Engineer: A lone histidine on a strand, surrounded by loops and helices, marks this site on PTS sugar transporter subunit IIA from an unclassified Phyllobacterium.

The target sequence is: MKLNDYIRPDNVAIDLNAVTKSHLFQLLAAKAALITKVPGDEIQRALLKREELGSTGIGHGVAIPHTRMGGIETPTAILVRLRQPIDFDSIDEAPVDIMLMLLTPTTEPNQHLNVLACFSRRLGAAGVLGRMRSATTARALHDCIASKA

The starting nanobody, numbered sequentially along its chain, is: QVQLVESGGGSVQAGGSLRLSCAASGKTSGILIWGWFRQAPGKEREGVAALLPLVVETYYADSVKGRFTVSLDNAKNTVYLQMNSLKPEDTALYYCAATRRLSDEVFALELYDYWGQGTQVTVSA

A model of the two together, with the target as the first chain:
């Protein structure tokens, strides 16, 4: 599976100014609406509904908010690094500065797990988070997750 | 790291129920999959149930689907396996397992980094 198929360089933001979890979901939903043409309030509602079941913060300052939705034709990701870490109720209680939002189609029951596993494996690779936190441009941030260099 | 201790095994007649517990201690933050496995005498270790908190999903071997339920109590760092309608072929040593990796191959033995010592379940006819 190639991660470039799911995250375009245009869908990466560096130093995003989100101040709370709720504010972040509002910003992510607005960006996702432009990409997917699904109404932003539907995206925001779906992301929050999943988050209510338990935080999507997976530790080490990383969260992967995600939901399956109708109207999504292919897995769609948005990657952001926040200007300042925010409280996210992560499983290790660390604040989050790296956010990968993932929207997946409802048509295949295991597609979301397969894509999430690919991103999780990449984010856990040695040195990747360090390089993401040192990136100075959105393109450099994208390259950390989408390429091996 | 992570230490896993199973309890709740024992002997029961066919049709009965047992609830296994797996108490986790150590650096349990970051566990992405909790699994239950079993090994019957003369057979290879096999997956029984898996719980994936990130996606809020559970998976079951076909042989136990509908009879077994896996659950997690985050406050107690304890994973449970509720076993109903037990059959003699469920007789096995049951293991709790955990991993910090996410995979769609949820019953692959090599996926799991942490294992308990096992608890015996014996189901008599």
């Amino acid at each position: 599976m190639k991660l470039n198929d799911y995250i375009r360089p245009d869908n990466v933001a560096i130093d995003l100014n989100a101040v709370t979890k709720s504010h972040l979901f509002q910003l992510l939903a607005a960006k996702a609406a432009l990409i997917t043409k699904v109404p932003g309030d539907e995206i925001q509602r779906a992301l929050l509904k999943r988050e209510e079941l338990g935080s999507t913060g997976i530790g080490h300052g990383v969260a992967i908010p995600h939901t399956r939705m109708g109207g999504i034709e292919t897995p769609t990701a948005i990657l952001v690094r926040l200007r300042q870490p925010i409280d996210f109720d992560s499983i290790d209680e660390a604040p989050v500065d790296i956010m990968l939002m993932l929207l997946t189609p409802t048509t295949e029951p295991n597609q979301h797990l397969n894509v999430l596993a690919c991103f999780s494996r990449r984010l856990g690779a040695a040195g990747v988070l360090g390089r993401m936190r040192s990136a100075t441009t959105a393109r450099a941030l994208h390259d950390c997750i989408a390429s091996k260099a | 790291q992570v230490q896993l201790v199973e309890s709740g095994g024992g002997s029961v007649q066919a049709g009965g129920s047992l609830r296994l517990s797996c108490a986790a201690s150590g650096k349990t933050s970051g566990i992405l999959i909790w699994g239950w496995f079993r090994q019957a005498p003369g057979k290879e270790r096999e997956g029984v149930a898996a719980l994936l908190p990130l996606v809020v999903e559970t998976y079951y071997a076909d042989s136990v689907k509908g009879r077994f339920t896996v659950s997690l109590d985050n406050a107690k760092n304890t994973v449970y396996l509720q076993m109903n309608s037990l059959k003699p072929e469920d007789t096995a040593l049951y293991y709790c397992a955990a991993t910090r990796r996410l995979s769609d191959e949820v019953f692959a033995l090599e996926l799991y980094d942490y294992w308990g010592q096992g608890t015996q379940v014996t189901v008599s006819a």

Analyst: That is the target's His66. Every structure and binding outcome here is computed rather than measured. Each step is compared with the parent, the best design so far.

Engineer: How does Leu52Phe+Pro53Glu affect recognition of the target?

Analyst: Predicted recognition suffers badly. In the parent's CDR2, Leu52 rests against target Leu113, and the Pro53 backbone hydrogen-bonds to target Arg50. The variant has no reliable pose. Extra bulk or lost proline rigidity could be responsible.

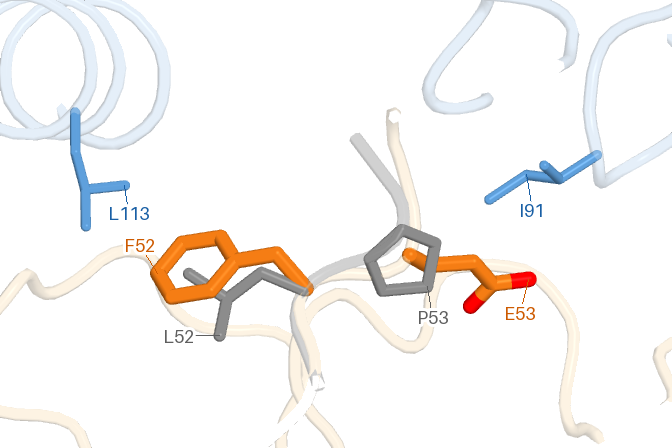
Leu52Phe+Pro53Glu is overlaid on the parent's pose near target Ile91 and Leu113, with old side chains gray, new ones orange and target residues blue. Dashes in these pictures mark polar contacts in a single prediction; only those that persist from model to model count as bonds in the text.

Engineer: Is Leu54Gln+Asp104Ser worse at binding than the parent?

Analyst: Yes, it is predicted to be far worse, with no dependable placement. Leu54 in CDR2 nestles against target Thr56, Ile58 and His66, its backbone hydrogen-bonding to Arg50 and His66. Asp104 in CDR3 touches target Leu113 and hydrogen-bonds to Asn114. Either substitution might disturb the fit.

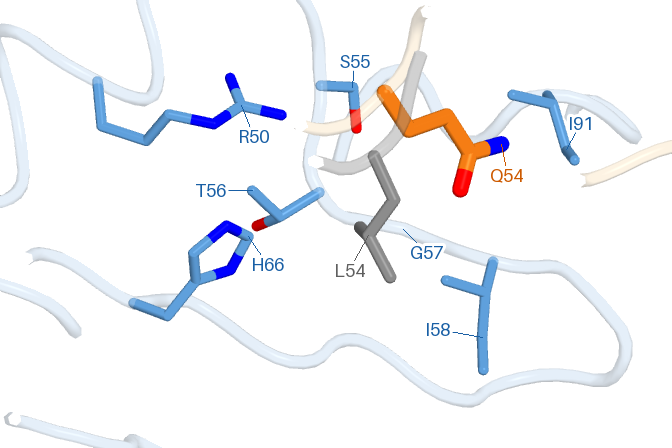
Leu54Gln is overlaid on the parent's pose near target Thr56, Ile58 and His66.

Engineer: Explain briefly how Ser103Trp+Asp104His changes binding.

Analyst: It sharply erodes predicted binding, leaving the pose uncertain. Ser103 only grazes target Leu113 and Ala117, so tryptophan may crowd that helix, while histidine removes the neighboring carboxylate. Their effects cannot be separated.

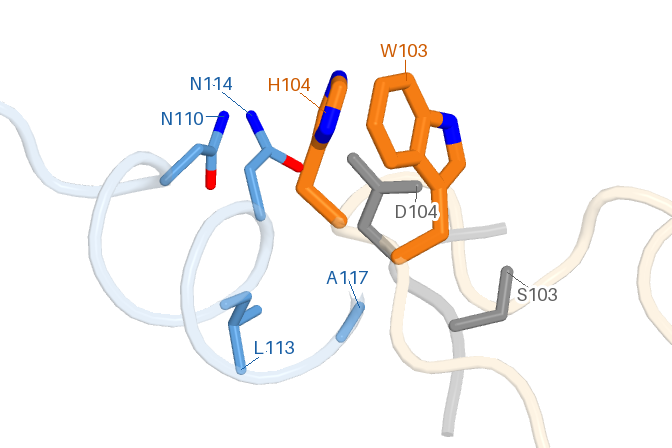
Ser103Trp+Asp104His is shown with target Leu113, Asn114 and Ala117.

Engineer: Claim: Leu54Arg and the parent bind about equally. True or false?

Analyst: False; modelled binding is far worse, and no convincing pose emerges. This single mutation isolates position 54. A long, charged side chain probably suits leucine's place against target Ile58 poorly, especially with the positive Arg50 nearby.

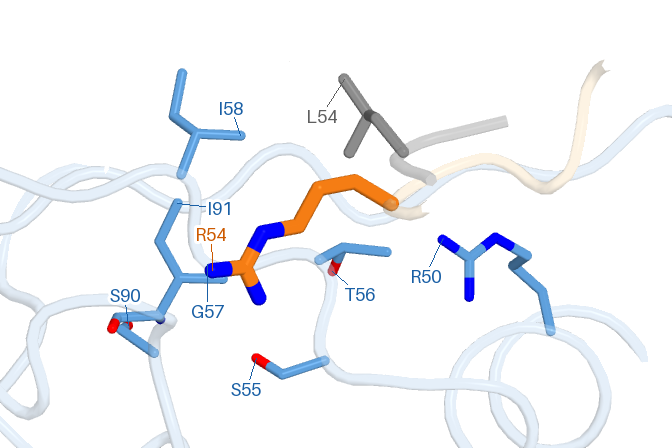
Leu54Arg is overlaid on the parent's pose near target Arg50, Thr56 and Ile58.

Engineer: Which way does binding move with Leu52Ile+Val55Thr+Val56Met?

Analyst: Steeply downward in the prediction, with no settled pose. Leu52 meets target Leu113, Val55 meets His112, and Val56 lies against Arg50 and Leu53. Even these modest changes in branching, polarity and length are not tolerated together, suggesting a close fit.

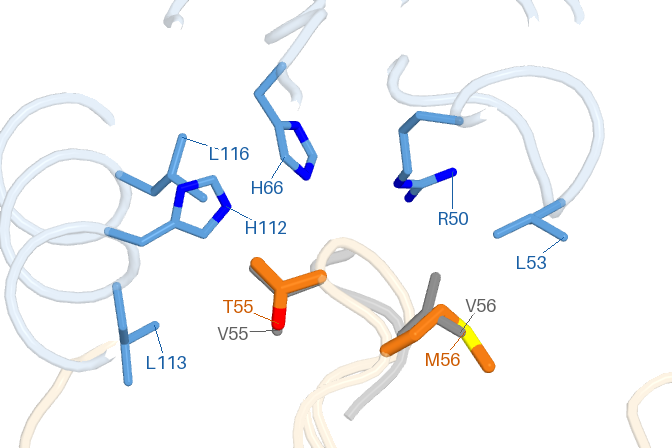
Val55Thr and Val56Met are shown with target Arg50, Leu53 and His112.

Engineer: What would you expect from Glu57Asp+Leu102Asn+Ser103Arg?

Analyst: Expect much weaker binding; the pose is unresolved. The parent's Glu57 forms a salt bridge with target Arg68 and a hydrogen bond to His112, which a shorter aspartate might not reach. Leu102 covers target Leu113, Leu116 and Ala117, a greasy patch unlikely to welcome asparagine. Arginine adds bulk and charge beside it.

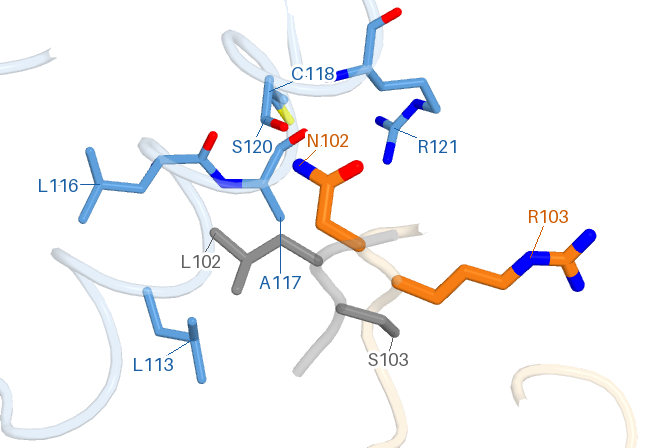
Leu102Asn and Ser103Arg are overlaid on the parent's pose near target Leu113, Leu116 and Ala117.

Engineer: Help me understand how Leu54Tyr+Val56Trp affects recognition.

Analyst: Predicted recognition suffers greatly, without a trustworthy pose. Two large rings replace the compact side chains lying against target Ile58, His66, Arg50 and Leu53. There may simply be too little room.

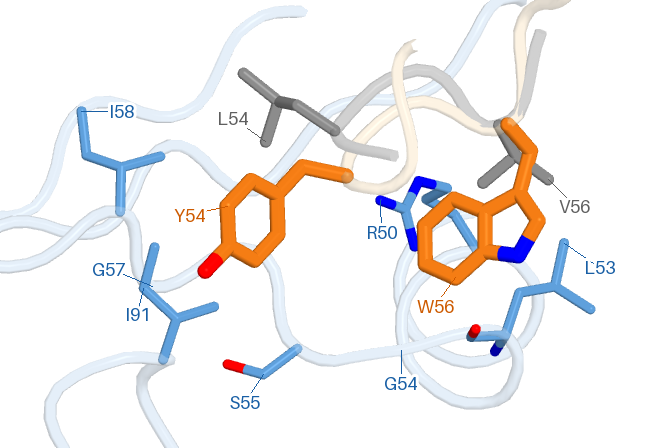
Leu54Tyr+Val56Trp is overlaid on the parent's pose near target Arg50, Leu53 and Ile58.

Engineer: Is Ser29Gly+Arg101Glu worse than the parent?

Analyst: No, it is predicted to be far better, and becomes the parent. Position 29 in CDR1 trades contact with target Ile91 and Asp92 for a backbone hydrogen bond to His60. Gly30 gains a backbone-to-backbone bond with target Ile58, and framework Asn74 now meets Ile91. In CDR3, Arg101 had no stable contact, whereas Glu101 forms a salt bridge with target Arg121.

Glycine's flexibility and the complementary charge may both help. The gain comes despite losing three contacts: Leu52 with target Leu113, Val55 with His112, and Glu57 with Arg68.

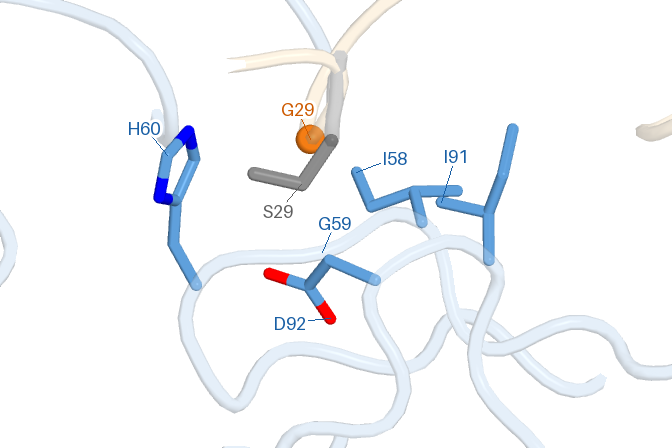
Ser29Gly is shown near target Ile58, His60 and Ile91, with the old binder overlaid on the new pose.

Engineer: What does Ile31Tyr+Leu32Asn+Glu101Gln do to binding?

Analyst: It erodes predicted binding. Ile31 loses its light touch on target Ile91, Leu32 its contact with Ile58, and Glu101 its salt bridge to Arg121; none of the replacements holds a contact. The backbone bonds from Gly29 and Gly30 also vanish. Leu52, Val55 and Glu57 regain contacts, apparently too little to compensate.

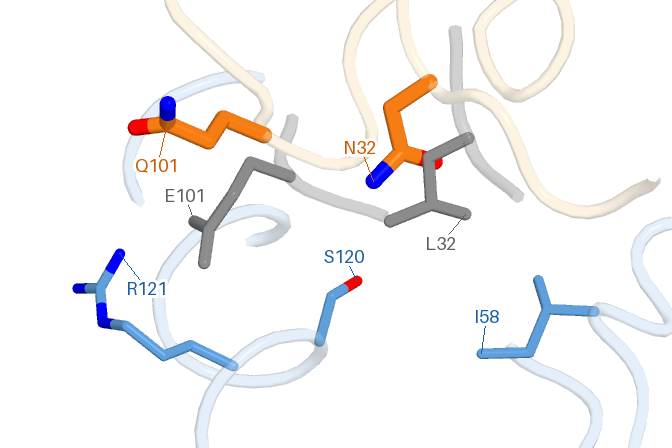
Leu32Asn and Glu101Gln are shown with target Ile58, Ser120 and Arg121.

Engineer: Claim: Leu102Met+Ser103Lys binds about as well as the parent. True or false?

Analyst: False; it is computed to bind far worse, with no credible pose. Methionine stays hydrophobic but may not reproduce leucine's fit against target Leu113, Leu116 and Ala117. Alternatively, lysine may be too large where serine just brushes Leu113.

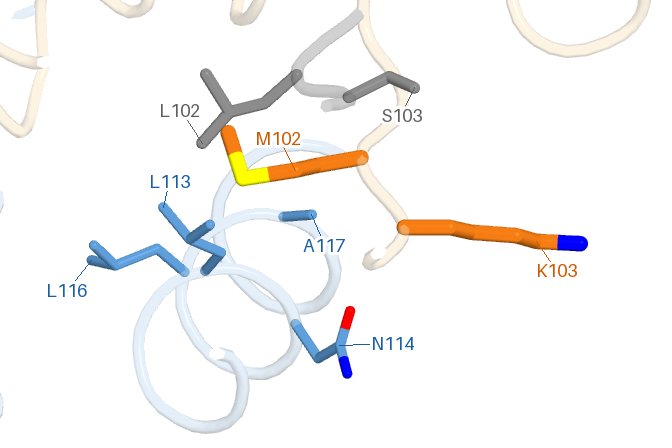
Leu102Met+Ser103Lys is shown with target Leu113, Leu116 and Ala117.

Engineer: For Gly30Phe, what is the direction of any change?

Analyst: Upward: predicted binding improves, and this becomes the parent. Position 30 keeps its backbone bond to target Ile58, and the new ring contacts Ile58, Gly59, His60, Val62, Leu123 and Gly124. It seems to fill a largely nonpolar hollow between loop and helix, outweighing the loss of Gly29's bond to His60.

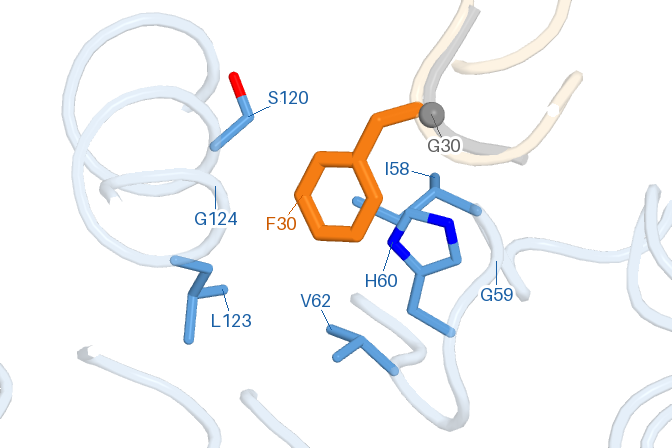
Gly30Phe is shown with target Ile58, His60, Val62 and Leu123.

Engineer: What would you expect if Thr99Val were applied?

Analyst: Expect much weaker binding. Neither side chain at this CDR3 position holds a target contact, so the contacts do not explain it.

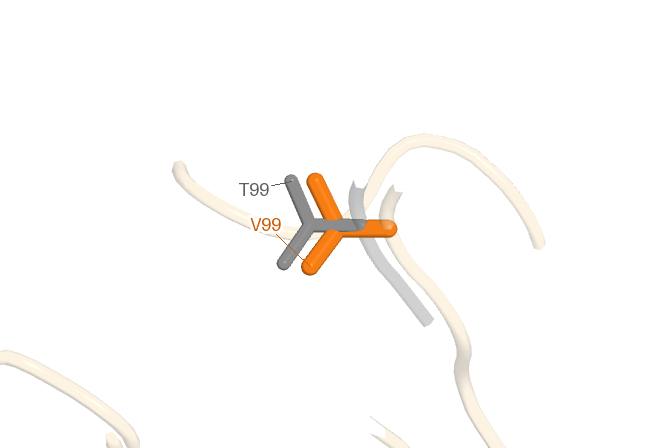
Thr99Val is shown with no target residue close enough to draw.

Engineer: And how does Ile31Leu+Ile33Gly+Thr99Val affect recognition?

Analyst: Predicted recognition improves, and all three mutations carry forward. Leu31 gains a faint contact with target Ile91, while positions 33 and 99 have no lasting contact before or after. That hardly explains the gain. Since Thr99Val alone is unfavorable, the CDR1 changes may alter how the binder's loops fit together.

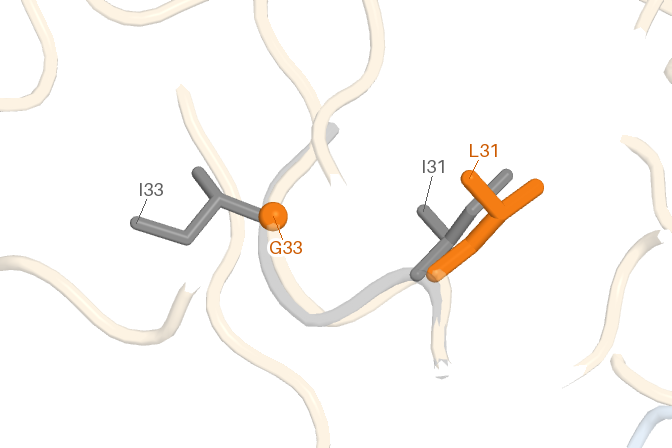
Ile31Leu and Ile33Gly are shown with no target residue close enough to draw.

Engineer: Is Leu31Gly+Leu54Tyr+Leu102Gly worse than the parent?

Analyst: Yes, far worse by prediction, and its placement is unclear. Glycines remove the side chains that skim target Ile91 and cover Leu113, Leu116 and Ala117, while tyrosine may crowd Leu54's place by His66. No one mutation can be singled out.

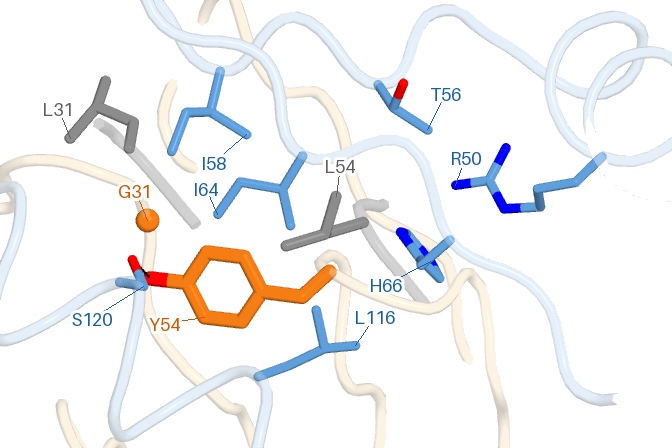
Leu54Tyr and Leu31Gly are shown with target Thr56, Ile58 and His66.

Engineer: Explain briefly how Thr28Phe changes binding.

Analyst: It erodes predicted binding. Thr28 in CDR1 lightly touches target Ile91 and Asp92. Phe28 instead makes a backbone hydrogen bond to His60, but Phe30 loses its backbone bond to Ile58. The loop probably shifts, at a net cost.

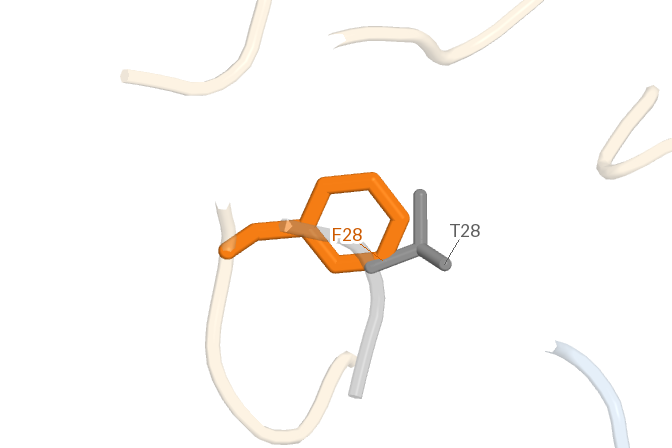
Thr28Phe is shown with the old binder overlaid on the new pose and no target residue close enough to draw.

Engineer: Which design comes out best overall?

Analyst: The one carrying Ser29Gly+Gly30Phe+Ile31Leu+Ile33Gly+Thr99Val+Arg101Glu. It has a confidently modelled interface and far better predicted binding than the start.

Its sequence is: QVQLVESGGGSVQAGGSLRLSCAASGKTGFLLGWGWFRQAPGKEREGVAALLPLVVETYYADSVKGRFTVSLDNAKNTVYLQMNSLKPEDTALYYCAAVRELSDEVFALELYDYWGQGTQVTVSA

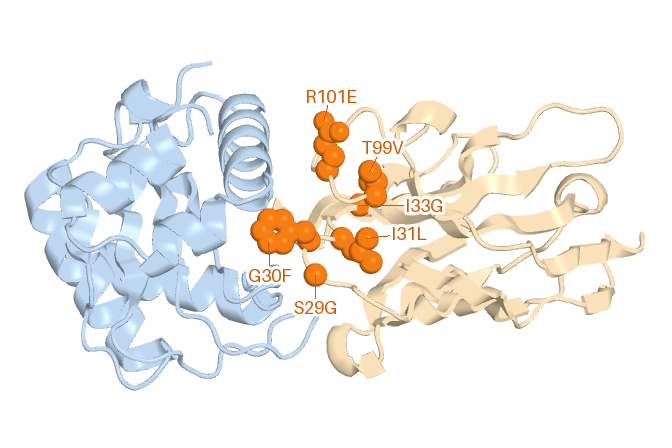
The whole final complex shows the target in pale blue, the binder in pale orange and the mutated side chains as orange spheres.

Engineer: What does this target want from a binder?

Analyst: The predictions favor hydrophobic side chains of the right size, supported by backbone hydrogen bonds. In CDR1, that means an aromatic Phe30 between target Val62 and Leu123, with its backbone bonded to Ile58 and Leu32 alongside. In CDR2, they favor Leu54 against target Ile58 and His66, backbone bonds from Pro53 and Leu54 to Arg50, and compact valines at 55 and 56 against Leu113 and Leu53. In CDR3, they favor Leu102 on the target's Leu113, Leu116 and Ala117 patch and an acidic Glu101 facing Arg121.

They disfavor arginine at 54, phenylalanine at 28, and valine at 99 without the accompanying CDR1 changes. Polar or aromatic replacements at 54, substitutions at 102 or 104, and large residues at 103 also look risky, though that evidence comes only from combined mutations.